Antibody Fv variants against the endonuclease ai2b

The target was the intron-encoded DNA endonuclease ai2b from Dictyostelium discoideum: MRIQIEKDQLGWVAGLLDSCGNIMFSKTHVSGNIEIKLKLTDYECLENMKTKYGGAVKVSRTGTRYRLNHSEGLKKLLEDINGQIRIPVRVKKVKEVCEKNNIEIKYPDKELSLDTAWLSGFFDGVGSIVINQTTLENKKQLVLTFNQKNNQILIKIQRIVGGNFYINTNTQSGKYKYALYFTSKEEILQLYEYFKKYPSRAYKNKRIGLIPQYYELQTLMTSIHDNQLQETLWKKFMIQWDYKEIDEIQSGEILKQKGVIR

The starting Fv, numbered sequentially along its heavy (H:) and light (L:) chains, was: VH: QVQLQQWGAGLLKPSETLSLTCAVYGGSFSGYYWSWIRQPPGKGLEWIGDIYHSGSTYYNPSLKSRVTISVDTSKNQFSLKLNSVTAADTAVYYCAREVDGLSTSDTFAFDIWGQGSLVTVSS VL: DIQMTQSPTSLSASVGDRVTITCRASLSISSYLTWYQQKPEKAPKSLIYWASSLQSGVPSRFSGSGSGTDFTLTISSLQPEDFATYYCQQYDTYPYTFGQGTRLEIK

This is the structural model for those sequences.
Amino acid sequence: MRIQIEKDQLGWVAGLLDSCGNIMFSKTHVSGNIEIKLKLTDYECLENMKTKYGGAVKVSRTGTRYRLNHSEGLKKLLEDINGQIRIPVRVKKVKEVCEKNNIEIKYPDKELSLDTAWLSGFFDGVGSIVINQTTLENKKQLVLTFNQKNNQILIKIQRIVGGNFYINTNTQSGKYKYALYFTSKEEILQLYEYFKKYPSRAYKNKRIGLIPQYYELQTLMTSIHDNQLQETLWKKFMIQWDYKEIDEIQSGEILKQKGVIR
Amino acid sequence: QVQLQQWGAGLLKPSETLSLTCAVYGGSFSGYYWSWIRQPPGKGLEWIGDIYHSGSTYYNPSLKSRVTISVDTSKNQFSLKLNSVTAADTAVYYCAREVDGLSTSDTFAFDIWGQGSLVTVSS
Amino acid sequence: DIQMTQSPTSLSASVGDRVTITCRASLSISSYLTWYQQKPEKAPKSLIYWASSLQSGVPSRFSGSGSGTDFTLTISSLQPEDFATYYCQQYDTYPYTFGQGTRLEIK
Repeated sequence: MRIQIEKDQLGWVAGLLDSCGNIMFSKTHVSGNIEIKLKLTDYECLENMKTKYGGAVKVSRTGTRYRLNHSEGLKKLLEDINGQIRIPVRVKKVKEVCEKNNIEIKYPDKELSLDTAWLSGFFDGVGSIVINQTTLENKKQLVLTFNQKNNQILIKIQRIVGGNFYINTNTQSGKYKYALYFTSKEEILQLYEYFKKYPSRAYKNKRIGLIPQYYELQTLMTSIHDNQLQETLWKKFMIQWDYKEIDEIQSGEILKQKGVIR
Repeated sequence: QVQLQQWGAGLLKPSETLSLTCAVYGGSFSGYYWSWIRQPPGKGLEWIGDIYHSGSTYYNPSLKSRVTISVDTSKNQFSLKLNSVTAADTAVYYCAREVDGLSTSDTFAFDIWGQGSLVTVSS
Repeated sequence: DIQMTQSPTSLSASVGDRVTITCRASLSISSYLTWYQQKPEKAPKSLIYWASSLQSGVPSRFSGSGSGTDFTLTISSLQPEDFATYYCQQYDTYPYTFGQGTRLEIK
């Protein structure tokens, strides 16, 4: 019982690795080397991985990077994620690393479950949540998105939570080809309930926490006919939504003070 | 030995509903995706969609508005319905076992196929 | 949808010949490609998966290579039983798509 609950929460590491992990082999690290790159604002979850598995976290102007080449930490990470990796390219690499570390590989059920943190970890690697403003009617639209170069896993996500596909035919410069996006209130609230149980560990978790307030405000706006009042209420909400994010991202000194930048 | 045997629809009139059933013998029904694939005479193959034993489906967007795939786990069977057929739906229809990389890591193929069913839609 | 284009559409060859068939994807599919052999009135049979891995029970004269957008099936010494139609199929992205086929005929 308690072991299964812990394994369900460890799915976050597997989902993150599936979404953006890199497994490499080199002359000096023949047993394998794991690397994860995230945005600067997400360095804390990588520091938590360093505390648990060892390895190193490096910060630069372009982001933050976790690297694990220590054999005991690598075996612990492999045991924690075993049976939870889903993307075929990652499954193949994890199989090779497991074999080199004498770990018998296990496979998940082919259908995705909402009873693990895998989807939350996957979202933290390739997901986004934004509010778009349409220019024609000055309407706001909440959009939650999963991005991928391959839609294979996005289809499996769609089977359990819905959403619509966007296909980017311009795949130059490493842009994602596919996006599974959500604009329906019902679908986004279903994902909100999932994230309550399996929280995002990235900075985007602050925005996820505001989803109910977004919809409460949207409903209120249907009964308000004063445009200035509407703008004032949205402005107050958007301060929470974007609170210090632009100013802190523009200020390298705040990130430097937090230890993310030298 | 896992075998797939399929039956149903042969000659249809336009606007009718195509209905095919595939039964799985000699192996596990659970833990696999089960696909329908069609091949018009003298032409290539088109994937129609698949189903998991949970009832979860995915359909080719080109056919999604007309396709229903269903499962009867008590009989180890899955079926295809295609509504509002036209002459363009004339093809040999195959059921197949879909093997993805998650369970065998290196194999992703339709490794076991039914014998095929020719469906002809009159003009 | 990812379009799969095979070359040539048909090919005549003799027993013992080396035969090469190509497949091009409209977008990168990494190595998520399977080659099939289909004989008349029969269902397709898997030959090569993951672009280059030989399926169990398939003769070693069959080989595959490539990644990204360009893939090749090679038969090193053609046998009488190899006269068939060959298809590539991508499994990187739903919907799964097949090439139009390459018919290999006896000369």

All structures and effects on binding described here were computed, and none was measured in the laboratory.

Under H:Thr104Ser, in CDR-H3, interaction with the target was predicted to be essentially unaffected. The threonine had no stable contact, whereas the serine lay against target Tyr107 and hydrogen-bonded through its backbone to Lys95 (target residues carry no prefix). These and further new contacts nearby brought no clear benefit, and the starting design remained the running best.

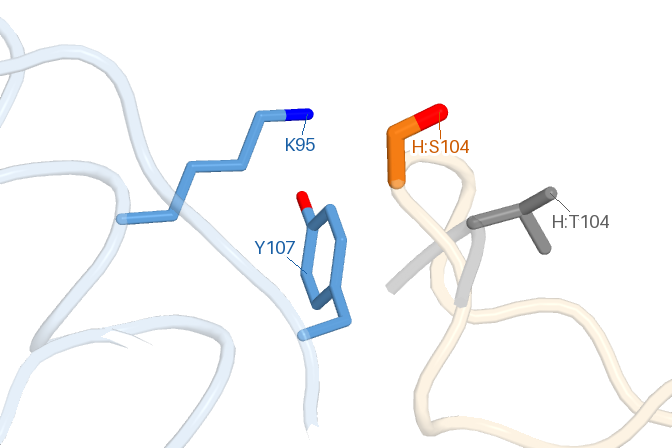
H:Thr104Ser with Lys95 and Tyr107, showing the old side chain in gray, the new one in orange and target residues in blue. Throughout, dashed lines are the polar contacts of just the one model drawn; the text counts only contacts that most of the models share.

For L:Tyr94Asn, in CDR-L3, the predicted strength of binding shrank sharply. The tyrosine had rested on Ile155 in a target helix, and the mutant could not be placed reliably on the target. A small polar amide was presumably a poor substitute for an aromatic ring over this hydrophobic residue.

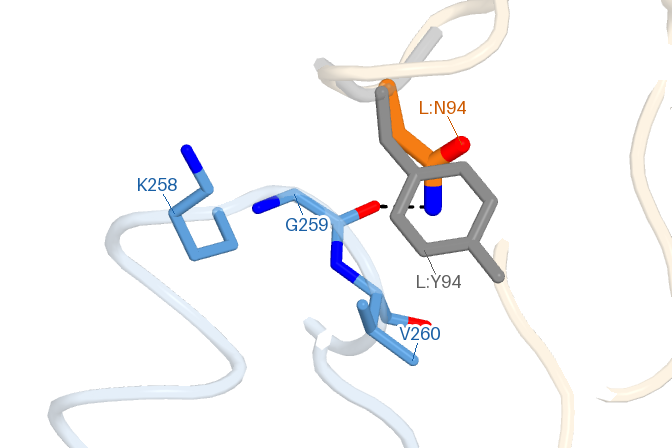
L:Tyr94Asn with Lys258, Gly259 and Val260, the old binder overlaid on the new pose.

Against the target, H:Thr104Ala was predicted to perform better than the running best, and it was carried forward. The alanine only grazed Lys95 and Tyr107, but H:Leu102 gained contact with Val91 and L:Trp50 with Pro88. Since serine had not helped, a side chain both small and free of a hydroxyl may have let the loop settle more favorably.

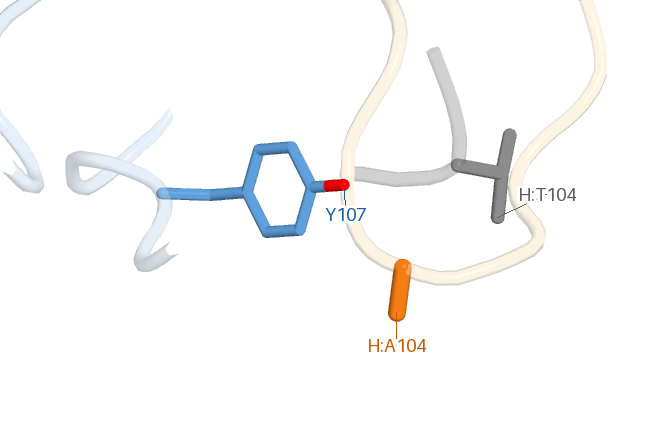
H:Thr104Ala with Tyr107.

Under H:Leu102Val, in CDR-H3, the modelled interaction was about unchanged, and leucine was retained. The leucine had contacted Val91 and Lys92, while the valine kept Val91 and otherwise met Arg86, Pro88 and Pro108. H:Tyr33 lost its contact with Lys156. This patch appeared to accept either aliphatic side chain.

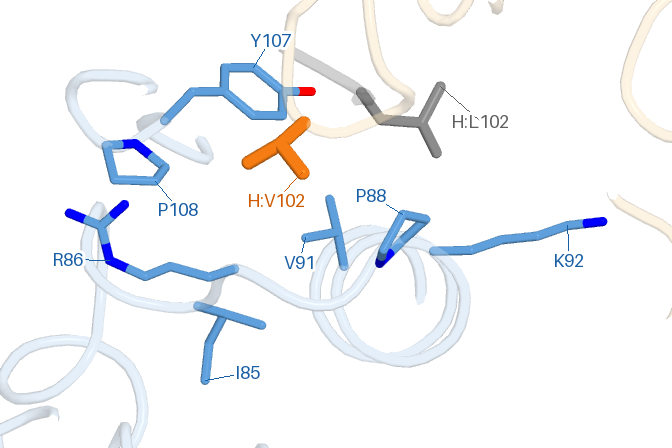
H:Leu102Val with Arg86, Pro88, Val91, Lys92 and Pro108.

For H:Gly101Ile, also in CDR-H3, the computed strength of binding persisted at about the same level, and the mutation was not kept. Unlike glycine, isoleucine reached the helical residues Pro88 and Lys92, and H:Asp106 gained a salt bridge to Lys92. Losses elsewhere, including the salt bridge from H:Asp100 to Lys156, may have offset these gains.

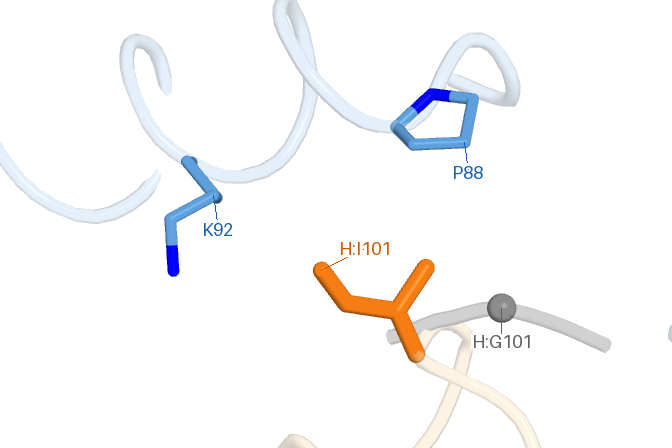
H:Gly101Ile with Pro88 and Lys92.

H:Gly101Glu was predicted to perform worse against the target than the running best. The glutamate also reached Pro88 but formed no salt bridge. Meanwhile, L:Trp50 lost contact with Pro88, and H:Tyr52 lost its hydrogen bond to the Lys110 backbone. An unpaired charge against the nonpolar proline ring was a plausible cost.

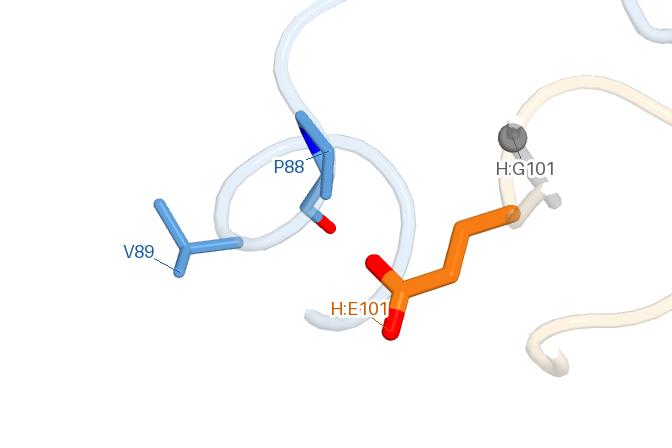
H:Gly101Glu with Pro88 and Val89.

Under H:Gly101Phe, interaction with the target was predicted to be favored, and the mutation joined H:Thr104Ala in the running best. The phenylalanine lay against Pro88, H:Leu102 exchanged Val91 for Pro108 and Lys110, and the L:Asp92 backbone gained a hydrogen bond to Asn150, although the salt bridge from H:Asp100 to Lys156 was lost. Isoleucine and glutamate had also touched Pro88, so the advantage probably came from the aromatic face, which generally pairs well with proline.

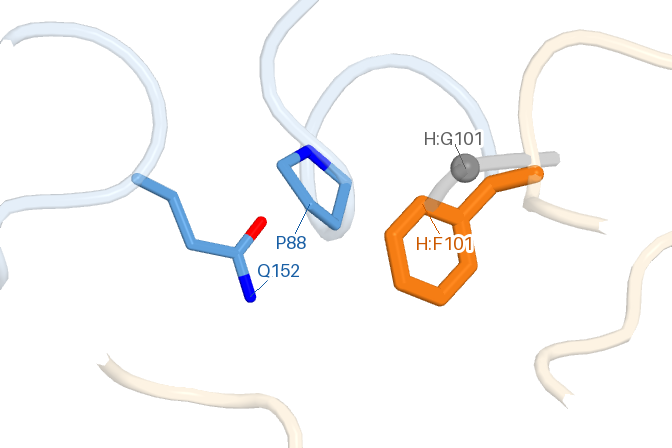
H:Gly101Phe with Pro88 and Gln152.

For H:Ser103Val + L:Thr93Asn, the predicted strength of binding probably shrank, and neither mutation was kept. In CDR-H3, valine preserved the serine's backbone hydrogen bond to Tyr107. In CDR-L3, threonine had leaned on Tyr178, whereas asparagine hydrogen-bonded to it and to the Asn151 backbone. Elsewhere, H:Asp100 switched its salt bridge from Lys110 to Lys156, and H:Leu102 left Arg86. The added hydrogen bonds gave no evident advantage, and the two mutations' effects could not be separated.

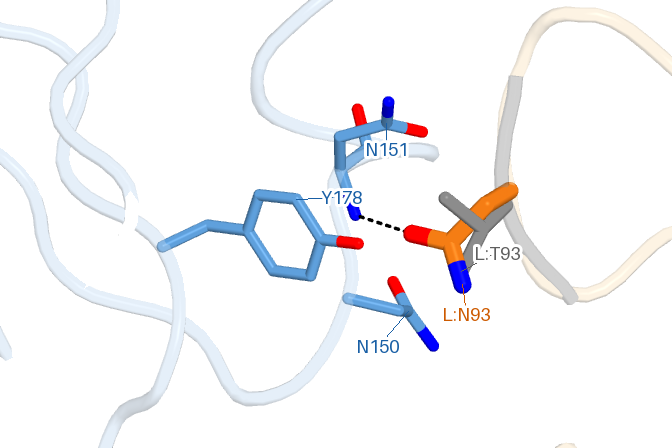
L:Thr93Asn with Asn150, Asn151 and Tyr178.

L:Thr93Leu was predicted to perform far worse than the running best. The leucine contacted Asn151 in place of Tyr178. Despite some new heavy-chain contacts, H:Tyr33 lost Lys156, H:Tyr58 lost Ile155, and H:Tyr52 lost its hydrogen bond to the Lys110 backbone. A larger hydrophobic residue beside the polar Asn150 and Asn151 loop may have shifted the whole Fv.

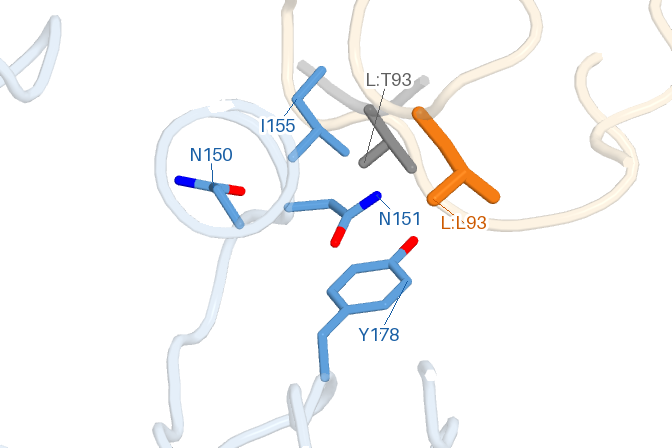
L:Thr93Leu with Asn150, Asn151, Ile155 and Tyr178.

Under H:Leu102Gly + L:Tyr94His, the modelled interaction was strongly disfavored. The leucine had contacted Arg86, Pro108 and Lys110, and the tyrosine had covered Asn151, Gln152 and Ile155. No dependable binding arrangement emerged for the mutant. Reduced nonpolar packing in both loops was a likely cause, consistent with L:Tyr94Asn, though neither mutation was tested alone.

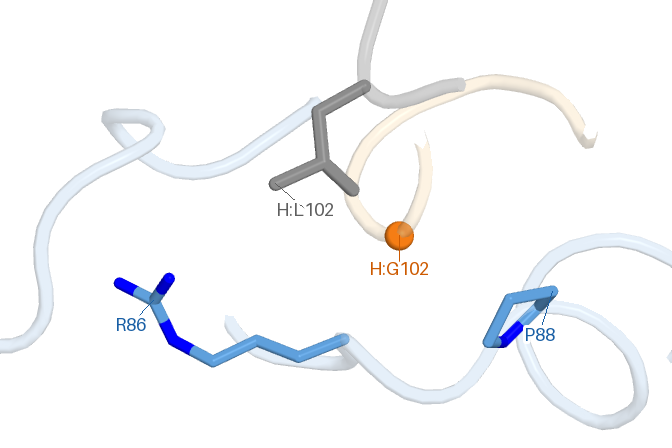
H:Leu102Gly with Arg86 and Pro88, the old binder overlaid on the new pose.

For L:Leu27Gln + L:Thr93Ser, the predicted strength of binding grew, and both mutations were carried forward. In CDR-L1, the leucine had no lasting contact, while glutamine hydrogen-bonded to the strand residues Lys177 and Tyr178 and lay along Lys177. Serine gave up the threonine's packing against Tyr178 and only brushed that residue, Asn150, Asn151 and Gln152. The glutamine's hydrogen bonds, the serine's smaller size or both could have supplied the gain.

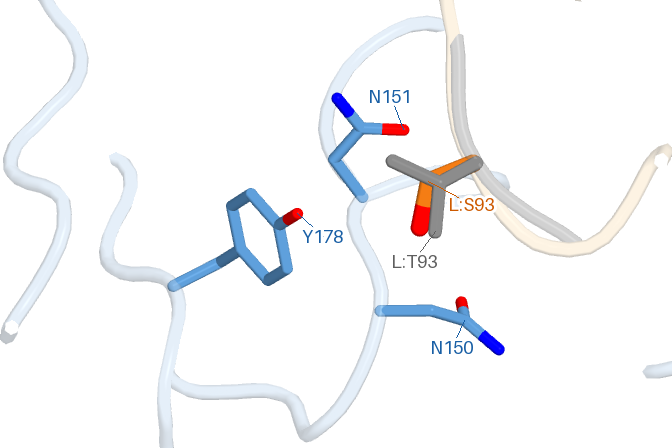
L:Thr93Ser with Asn150, Asn151 and Tyr178.

Against the target, H:Tyr58Ile + H:Leu102Trp was predicted to perform far worse than the running best. In CDR-H2, isoleucine kept the tyrosine's contact with Ile155 and added Arg159. Tryptophan stayed on Arg86 and hydrogen-bonded to its backbone, but traded Pro108 and Lys110 for Lys156. Although Arg159 gained hydrogen bonds from H:Tyr33 and H:Ser56, it lost its salt bridge with H:Asp50. That loss may have mattered, and either mutation could have caused it.

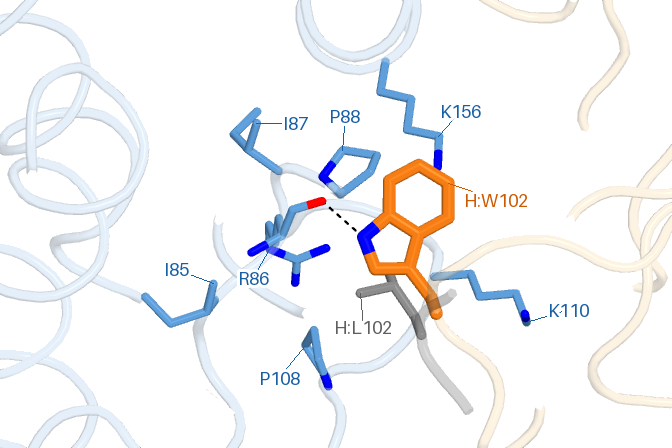
H:Leu102Trp with Arg86, Pro88, Pro108, Lys110 and Lys156.

Under H:Tyr52Lys + H:Ser103Leu, interaction was predicted to be heavily disfavored. The CDR-H2 tyrosine had lain along Asp109, Lys110 and Glu111, hydrogen-bonding to Asp109 and the Lys110 backbone, whereas the serine had only skimmed Tyr107. The mutant's position on the target was uncertain. Lysine probably could not replace the ring's fit despite the nearby acidic residues, although the bulkier leucine may also have contributed.

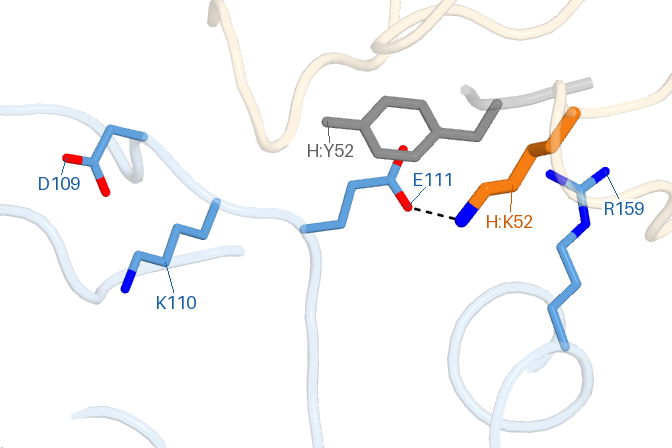
H:Tyr52Lys with Asp109, Lys110, Glu111 and Arg159, the old binder overlaid on the new pose.

For H:Thr57Pro + L:Trp50Gly, the computed strength of binding shrank. In CDR-H2, proline made only marginal contact with Arg159, as threonine had, but H:Ser56 lost its contact with Arg159 and H:Tyr52 its hydrogen bond to the Lys110 backbone. In CDR-L2, glycine retained none of the tryptophan's packing over Pro88, Val89 and Lys92. Uncovering this helix and constraining CDR-H2 were both plausible penalties.

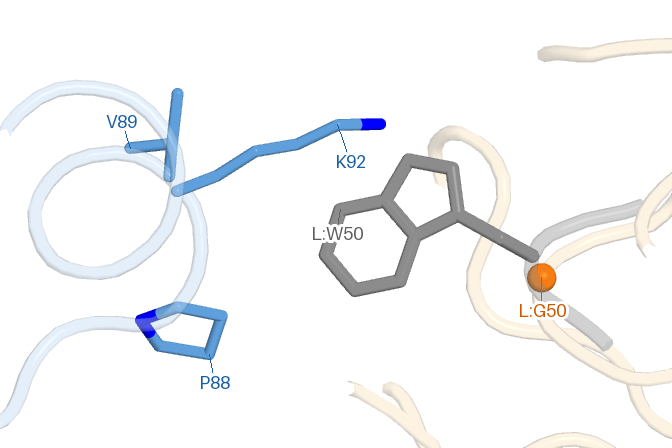
L:Trp50Gly with Pro88, Val89 and Lys92.

The best design overall carried H:Gly101Phe + H:Thr104Ala + L:Leu27Gln + L:Thr93Ser. It was predicted to bind far better than the starting Fv, with a confidently modelled interface. Its sequence was: VH: QVQLQQWGAGLLKPSETLSLTCAVYGGSFSGYYWSWIRQPPGKGLEWIGDIYHSGSTYYNPSLKSRVTISVDTSKNQFSLKLNSVTAADTAVYYCAREVDFLSASDTFAFDIWGQGSLVTVSS VL: DIQMTQSPTSLSASVGDRVTITCRASQSISSYLTWYQQKPEKAPKSLIYWASSLQSGVPSRFSGSGSGTDFTLTISSLQPEDFATYYCQQYDSYPYTFGQGTRLEIK

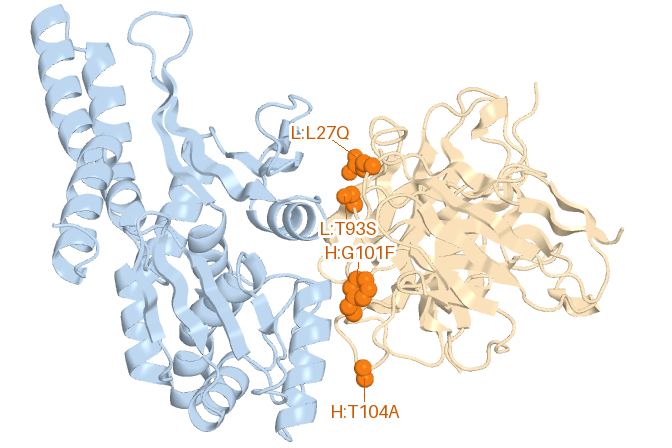
The final complex, with the target in pale blue, the binder in pale orange and side chains that differ from the start as orange spheres.

Taken together, the predictions favored aromatic residues at H:101 and L:50 over the Pro88 helix, a medium-sized aliphatic residue at H:102, and alanine at H:104. They favored retaining H:Tyr52 along the loop from Asp109 to Glu111, L:Tyr94 and H:Tyr58 on Ile155, and the acidic H:Asp50 opposite Arg159. Near Lys177 and Tyr178, they preferred a hydrogen-bonding glutamine at L:27 together with a small serine at L:93. Single mutants argued against glutamate at H:101, leucine at L:93 and asparagine at L:94. Evidence against glycine or tryptophan at H:102, proline at H:57, and removing the rings at H:52, H:58 or L:50 came only from paired mutations and was less certain for each position.